# Side-chain swaps in a minibinder against bacterial ferredoxin

The target was a bacterial ferredoxin.

Target sequence: MAYIITRLCIDCVDTACVSVCPVDCIYEYVGSNREHFPNQLYIHPDECIDCGACEPECPWQAIFEESAVPEIFKSDIALNYEIREHSGEFQVKKHEQKPKPTPEQVEANKRKWGYTG

Starting minibinder sequence: SRRALKARLKAVRARKIAIVPSFMTELDEARERGDPKAKELISELMKIMMPLNAEHYRLIRLLQ

Co-folded model of the target and the binder:
Amino acid sequence: MAYIITRLCIDCVDTACVSVCPVDCIYEYVGSNREHFPNQLYIHPDECIDCGACEPECPWQAIFEESAVPEIFKSDIALNYEIREHSGEFQVKKHEQKPKPTPEQVEANKRKWGYTG
Amino acid sequence: SRRALKARLKAVRARKIAIVPSFMTELDEARERGDPKAKELISELMKIMMPLNAEHYRLIRLLQ
């Protein structure tokens, strides 16, 4: 079982999660199929040790333990697992310190995806 | 009871998260130098995490 980065990360990509990952298993997509792999981060499910440290670090609240992924985001589980079939198209993400979102921006992002949590 | 299981799940999850920072400073330094100690630190962390993960998964299954 692994942690899952959901579509709440799309075009936000804060990267605080990278700085706390002890095994560096958080990746960015660098291939050409952006329609299938949007601009978000991805956790490699075979490398993840299920420590959970990344979850509270995301200011966008985009990261969930696999069994806790909201129903409306269930397809994001499969999308994160696809990294196993496309390893040459992903690279480990480097942390970039970015301005943190306001609570209003976080809630607006949730509404963008229809998420009420 | 279901309430007790949820409380135990929350506690195990919190304990797992709390362990990681004690490793990160040395891990980050070792990786920066290319020091093989980084692999030893990850192995030690995994040994600690393994029984906690097993308990966490067991509690998830009991609550499903």

All structures were computed, and every effect on binding is a prediction drawn from them rather than a measurement.

## The surface around target Cys51

The first candidate changed Met49 to Leu in the binder's second helix, where the methionine rested against target Cys51. Relative to the starting design, which served as the initial reference, the swap seemed to leave predicted complex formation unaffected. Leucine kept the Cys51 contact and also reached target Ile49, suggesting that a hydrophobic side chain of similar size could do the same job. The swap was not carried forward.

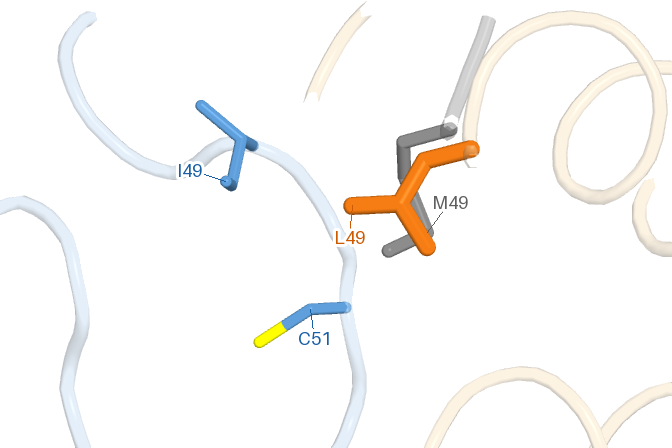
Binder Met49 to Leu beside target Ile49 and Cys51, with the old side chain in gray, the new one in orange and target residues in blue. The close-ups each come from a single predicted structure, whose polar contacts are dashed; the text goes by what most predictions agree on, which may be fewer bonds.

In the binder's first helix, Val20 to Tyr replaced a small branched residue that sat against target Pro22, Cys51 and Ala53. This swap was expected to weaken binding greatly and was dropped. The candidate could not be placed reliably on the target, perhaps because a phenol ring needed more room than the valine's site offered.

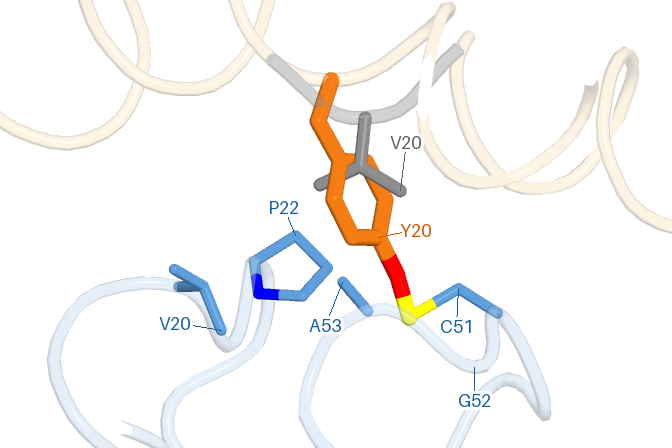
Binder Val20 to Tyr, shown with target Val20, Pro22, Cys51, Gly52 and Ala53.

Met49 to Glu put a negative charge where the binder's methionine had touched target Cys51. The prediction was a much worse binder, and methionine stayed. No dependable bound arrangement emerged. Unlike leucine, glutamate would probably pay to shed its water at this nonpolar contact, and nearby target Asp50 may have repelled it.

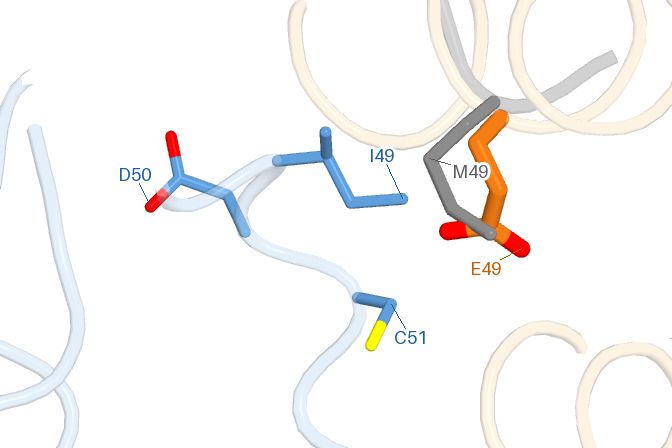
Binder Met49 to Glu, overlaid on the reference pose near target Ile49, Asp50 and Cys51.

Next, Lys16 to His was examined in the binder's first helix. The lysine hydrogen-bonded to the backbone of target Asp50 and lay against Cys51. Predicted binding was sharply diminished, and the swap was set aside. The modeled complex was too uncertain to assign new contacts, but a short, mostly neutral histidine plausibly could not match the reach of lysine's charged tip.

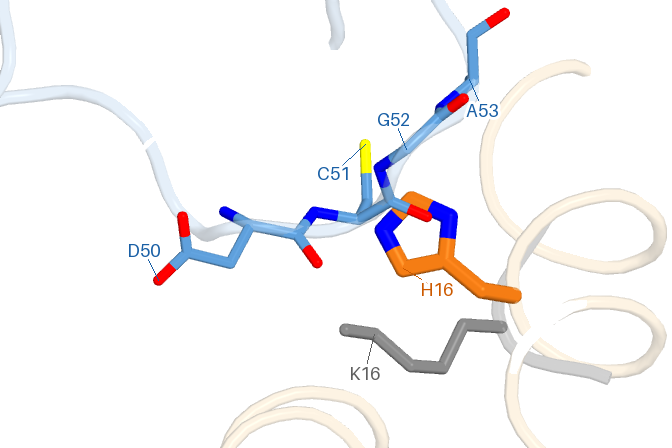
Binder Lys16 to His, overlaid on the reference pose with target Asp50, Cys51, Gly52 and Ala53.

## Contacts along both binder helices

One candidate combined Lys16 to Arg, Arg31 to Ile and Met49 to Val. Binder Lys16 and Met49 both touched target Cys51, and Lys16 also bonded to the Asp50 backbone. Arg31, in the first helix, formed a hydrogen bond to the backbone of target Pro22 and a salt bridge with Asp24. Against the reference, the combination seemed to strongly disfavor predicted complex formation, and none of it was kept. The binder's placement was unresolved. Isoleucine could not have made the polar contacts of Arg31, but the loss could not be assigned to any one swap.

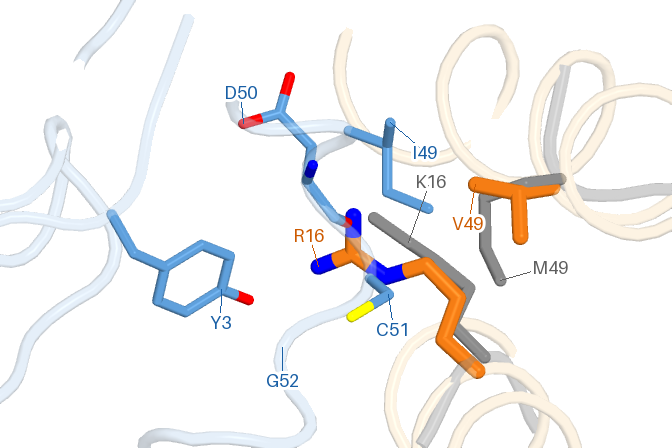
Binder Lys16 to Arg and Met49 to Val, superimposed on the reference pose with target Tyr3, Ile49, Asp50, Cys51 and Gly52.

Another candidate combined Pro21 to Ala, Met46 to Thr and His56 to Asn. Binder Pro21, in the first helix, had no lasting contact with the target. In the second helix, Met46 leaned on target Ile49 and His56 grazed target Tyr3. Together the swaps were expected to improve binding, and this candidate became the reference.

Ala21 likewise made no lasting contact, Thr46 only brushed target Ile49, and Asn56 formed a hydrogen bond with target Glu65. Elsewhere, binder Arg13 lost its salt bridge with target Glu55. Removing a proline may have steadied the first helix, and the new hydrogen bond may have helped, but the contributions were not separated.

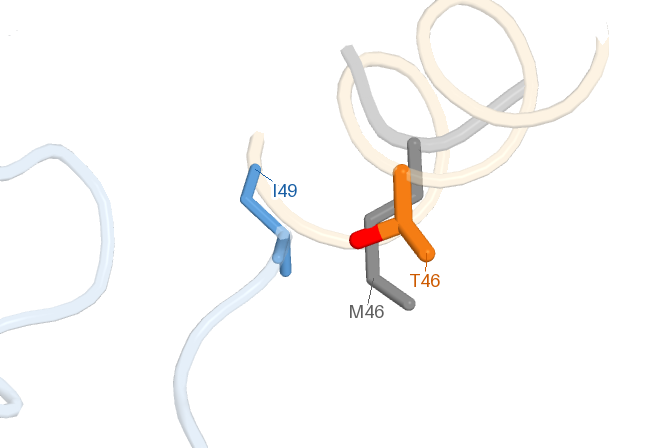
Binder Met46 to Thr beside target Ile49.

Lys16 to Phe placed an aromatic ring at the binder position that bonded to the target Asp50 backbone and touched Cys51. The computed result was a far worse binder, so lysine was retained. As with histidine, no trustworthy complex was obtained. Phenylalanine's side chain cannot donate a hydrogen bond, and both results fitted a need for a long, flexible, positively charged donor.

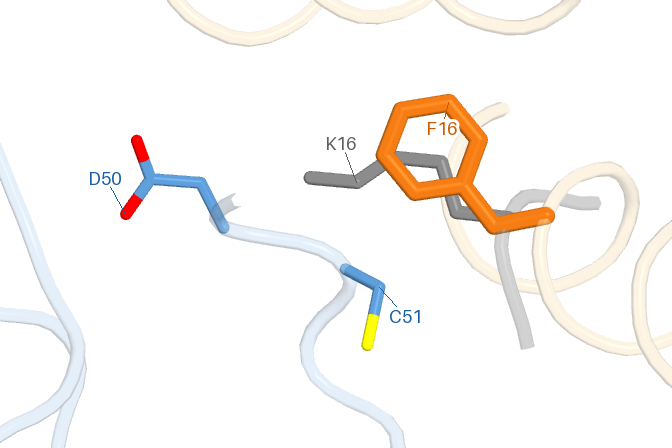
Binder Lys16 to Phe, laid onto the reference pose next to target Asp50 and Cys51.

Binder Val20 to Trp was then examined, at the site formed by target Pro22, Cys51 and Ala53. Modeled binding was greatly diminished, and the swap was discarded. Tryptophan kept those neighbors, and it also touched the target's own Val20 and hydrogen-bonded to its backbone. Binder Thr46 settled against target Ile49, but binder Ile17 lost target Pro56 and binder Met24 lost target Val20. The large ring apparently gained its contacts at the expense of the surrounding helix's fit, in keeping with the tyrosine result.

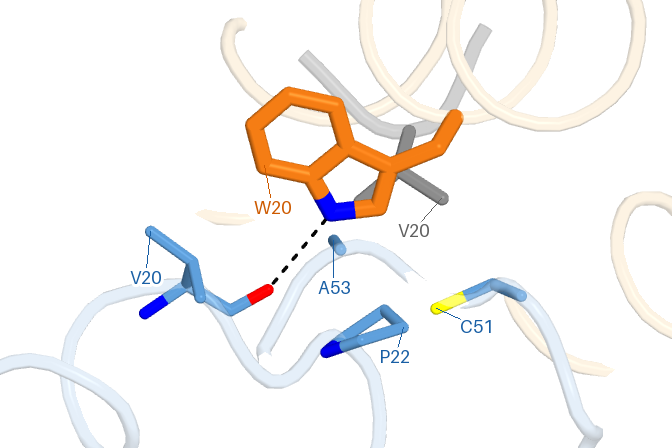
Binder Val20 to Trp among target Val20, Pro22, Cys51 and Ala53.

## The acidic side chains of target Glu65 and Asp24

Arg13 to Asp reversed a charge in the binder's first helix, where the arginine now formed a salt bridge with target Glu65. Compared with the reference, the swap appeared to strongly disfavor complex formation in the prediction, and it was not kept. Asp13 lost the bridge and only skimmed target Tyr3. A short acidic side chain probably traded attraction for repulsion near this negatively charged surface.

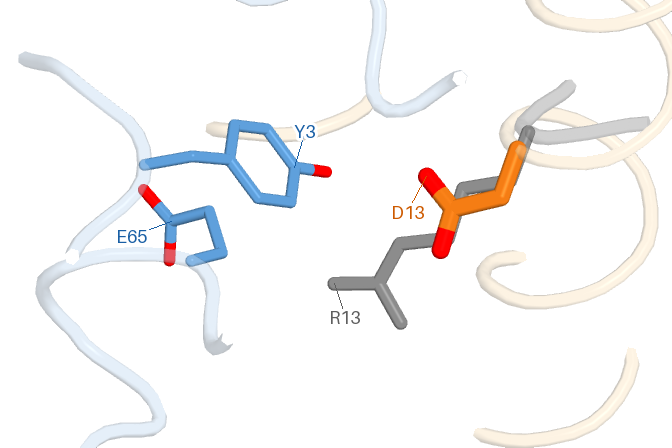
Binder Arg13 to Asp with target Tyr3 and Glu65.

Farther along that helix, Arg31 to Lys altered the residue that bonded to the target Pro22 backbone and paired with Asp24. The swap was expected to improve binding and entered the reference. Lys31 made the same hydrogen bond and salt bridge, so the contacts did not explain the gain. Its smaller charged group may simply have fitted between these partners more easily.

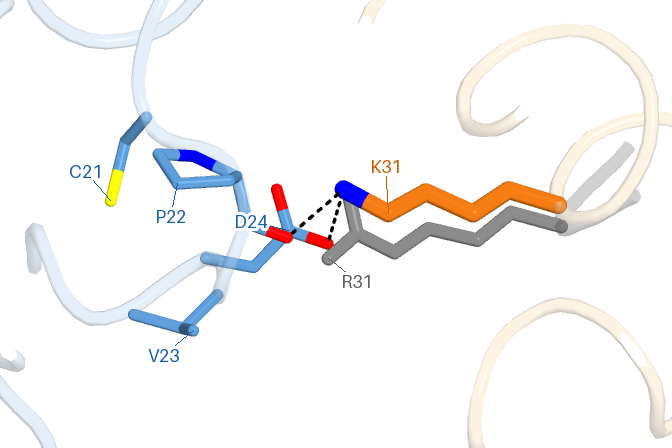
Binder Arg31 to Lys alongside target Cys21, Pro22, Val23 and Asp24.

## The first helix and its surroundings

The next candidate joined Val20 to Leu in the binder's first helix with Tyr57 to Arg and Ile60 to Leu in its second. The valine contacted target Pro22, Cys51 and Ala53, the tyrosine lay on target Met1 and hydrogen-bonded to Asp50, and the isoleucine lightly touched target Glu65 and Ser67. The prediction was a much worse binder, and the reference stood. No well-defined complex was found. Crowding at position 20 would agree with the aromatic swaps there, but losing the tyrosine or reshaping position 60 could also have been responsible.

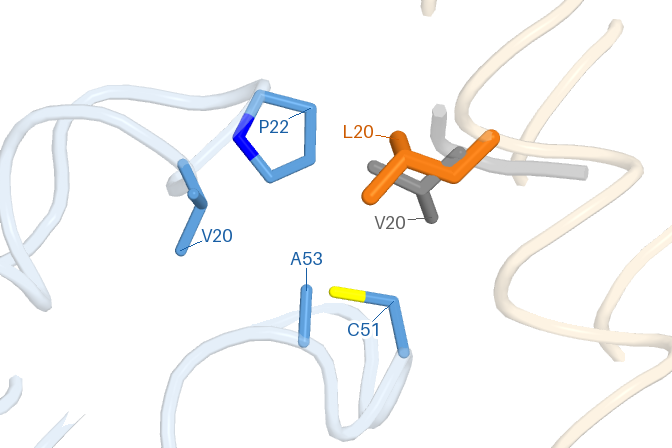
Binder Val20 to Leu with target Val20, Pro22, Cys51 and Ala53.

Glu29 to Ala was examined at a position in the binder's first helix that had no persistent target contact. Predicted binding was essentially unaffected, and glutamate was retained. Alanine also stayed clear of the target, which probably accounted for the tolerance. The hydrogen bond from binder Asn56 to target Glu65 disappeared in this model, hinting that it was not essential.

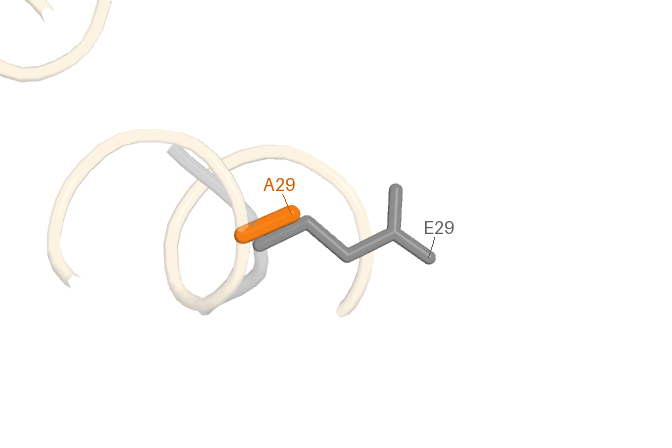
Binder Glu29 to Ala, with no target residue near enough to be drawn.

Ile17 to Ser introduced a small polar residue where the binder's first helix covered target Gly52, Ala53 and Pro56. Relative to the reference, it seemed to disfavor modeled complex formation severely, and it was rejected. Serine made no sustained contact, and binder Val20 lost its contact with target Ala53. Glycine and alanine offer little side-chain bulk, so the binder probably had to supply the nonpolar volume that closed this part of the interface.

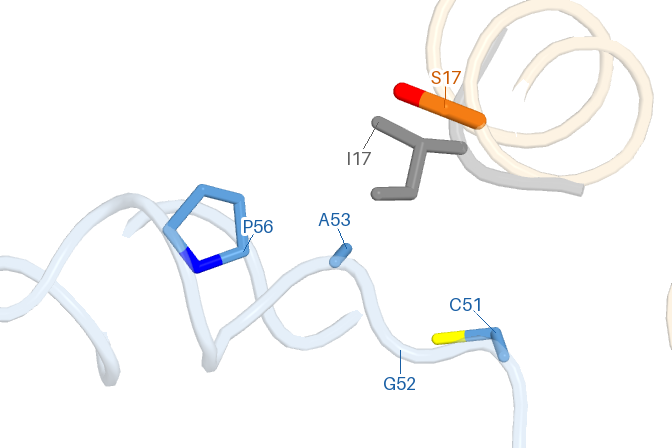
Binder Ile17 to Ser, shown with target Cys51, Gly52, Ala53 and Pro56.

Arg13 to Tyr exchanged the binder's salt-bridge partner for target Glu65 for a neutral aromatic residue. The swap was expected to weaken binding markedly, and arginine stayed. The binder's position on the target could not be established. Since both an acidic and a neutral replacement fared poorly, the loss of a far-reaching positive charge was a likelier common cause than repulsion alone.

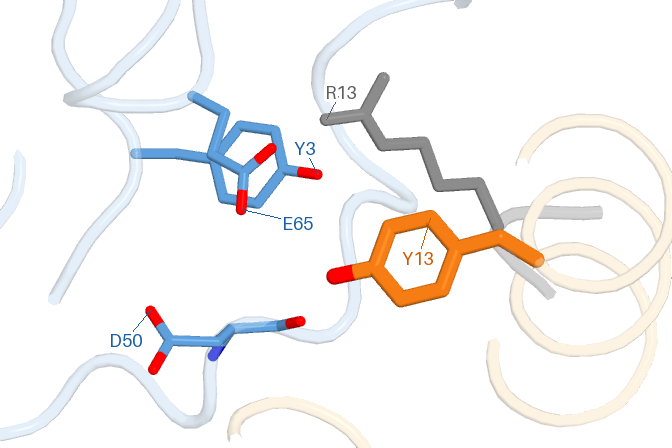
Binder Arg13 to Tyr, overlaid on the reference pose with target Tyr3, Asp50 and Glu65.

## The nonpolar patch spanning target Pro22, Cys51 and Pro56

In the binder's second helix, Leu45 to Met changed a residue that spanned target Pro22 and Ile49. The computed outcome was a worse binder, although the drop was milder than the preceding losses, and leucine was kept. Methionine still touched target Pro22 but no longer met Ile49. Leucine's forked end seemed better shaped to engage both loops at once.

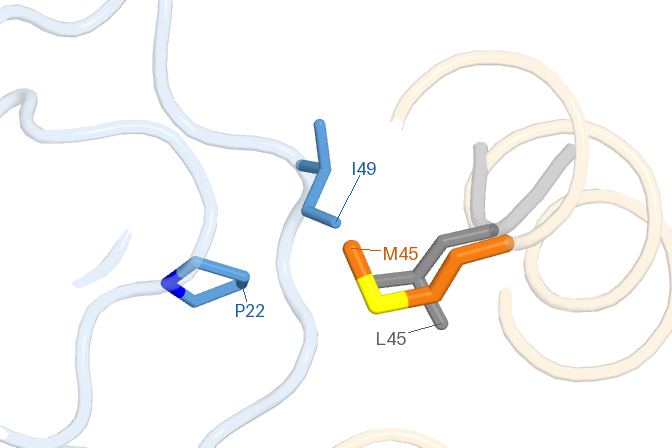
Binder Leu45 to Met with target Pro22 and Ile49.

A helical turn away, Met49 to Phe was examined at the binder's contact with target Cys51. Predicted binding was strongly diminished, and the swap was not adopted. Phenylalanine still touched Cys51, so the contacts alone gave no explanation. Taken with the leucine and glutamate results, this suggested a site suited to a medium-sized nonpolar chain and poorly suited to a charge or a rigid ring.

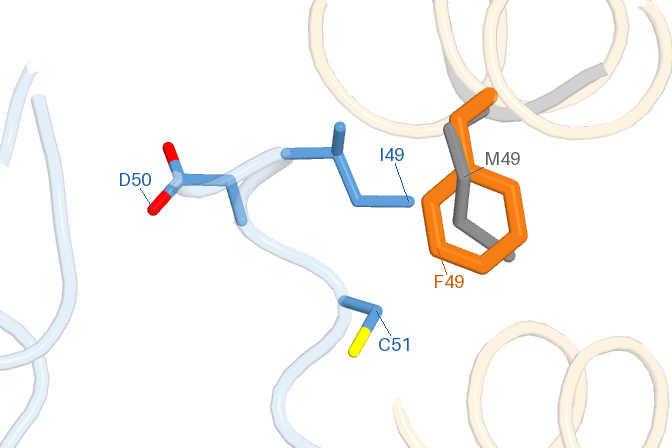
Binder Met49 to Phe near target Ile49, Asp50 and Cys51.

Ile17 to Tyr enlarged the binder residue lying over target Gly52, Ala53 and Pro56. Set against the reference, the swap appeared to disfavor predicted complex formation heavily, and isoleucine remained. Tyrosine touched the same target residues, leaving the cause unclear. With serine also disfavored, the position probably depended on isoleucine's size and nonpolar character.

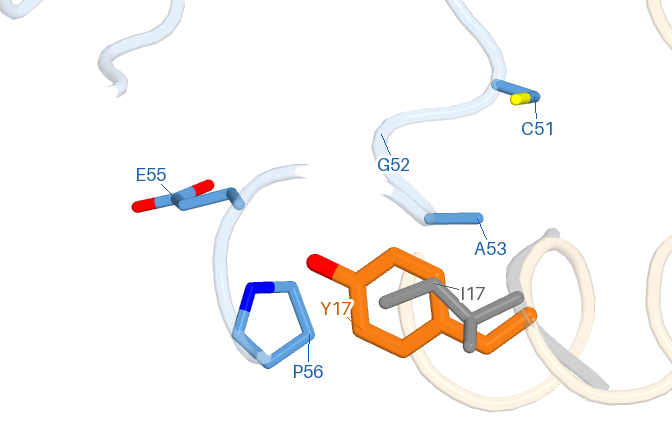
Binder Ile17 to Tyr with target Cys51, Gly52, Ala53, Glu55 and Pro56.

## The second helix at target Ser67 and Ile49

Near the binder's C terminus, Ile60 to Val shortened a side chain that made only glancing contact with target Glu65 and Ser67. The swap was expected to improve binding, and the candidate became the new reference. Valine rested more fully against target Ser67. Trimming the side chain while keeping its branch may have let this end of the helix sit more comfortably on the target.

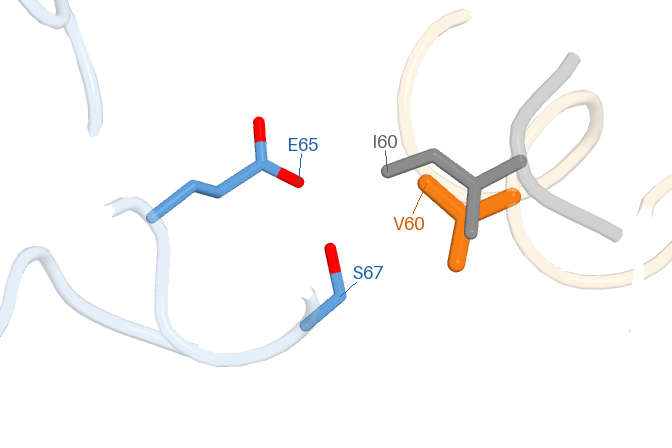
Binder Ile60 to Val beside target Glu65 and Ser67.

Thr46 to Ile added nonpolar bulk to a binder residue that just grazed target Ile49. The prediction was no appreciable change in binding, so threonine stayed. Isoleucine made fuller contact with target Ile49, as the original methionine had, which suggested that extra packing from this position contributed little.

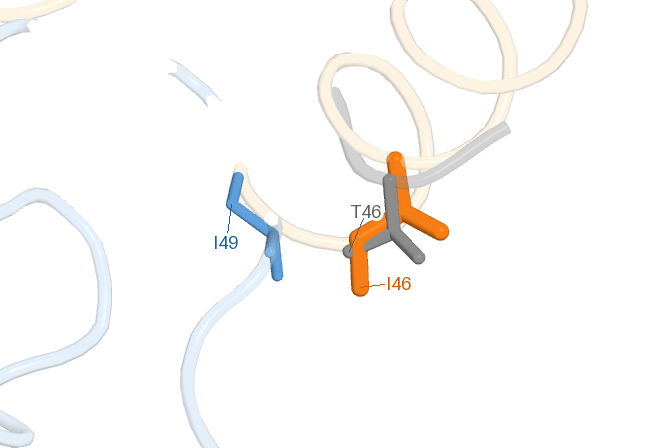
Binder Thr46 to Ile next to target Ile49.

## The whole interface

The best design overall carried Pro21 to Ala, Arg31 to Lys, Met46 to Thr, His56 to Asn and Ile60 to Val. It was predicted to bind far better than the starting design, and its interface was modeled with confidence.

Final minibinder sequence: SRRALKARLKAVRARKIAIVASFMTELDEAKERGDPKAKELISELTKIMMPLNAENYRLVRLLQ

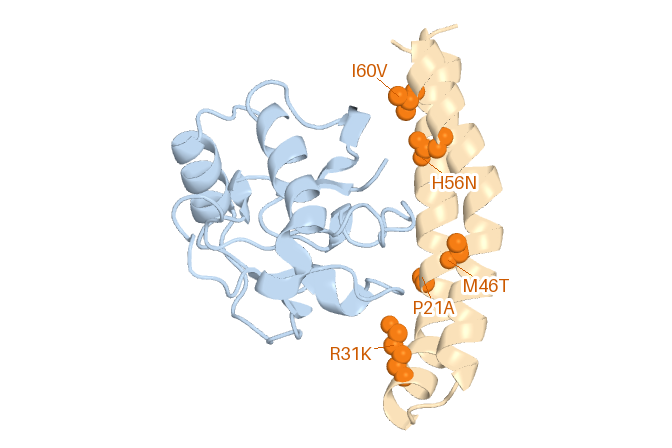
The final complex, with the target in pale blue, the binder in pale orange and the side chains that differ from the start as orange spheres.

The predictions favored a center of medium-sized nonpolar side chains. In the binder's first helix, Ile17 covered target Gly52, Ala53 and Pro56, and Val20 fitted against target Pro22, Cys51 and Ala53. In the second, Leu45 bridged target Pro22 and Ile49, while methionine or leucine at position 49 met target Cys51. Binder Met24 and Leu27 also lay on target Pro22, and binder Asn53 bonded to the backbone of target Ile49, but these were never varied.

Around that center, the models favored long, positively charged binder residues: Arg13 for target Glu65, Lys16 for the target Asp50 backbone, and lysine over arginine at position 31 for target Pro22 and Asp24. They also preferred a compact valine at position 60, against target Ser67. Binder Ala21, Thr46 and Asn56 were supported only as a group, and Tyr57, which engaged target Met1 and Asp50, was replaced only alongside other swaps.

The predictions argued against aromatic rings at binder positions 13, 16, 17, 20 and 49, acidic residues at 13 and 49, serine at 17 and methionine at 45. Added contacts did not by themselves raise predicted affinity. The favored binder kept a closely fitted aliphatic center, with basic side chains reaching the target's acidic groups and backbone around it.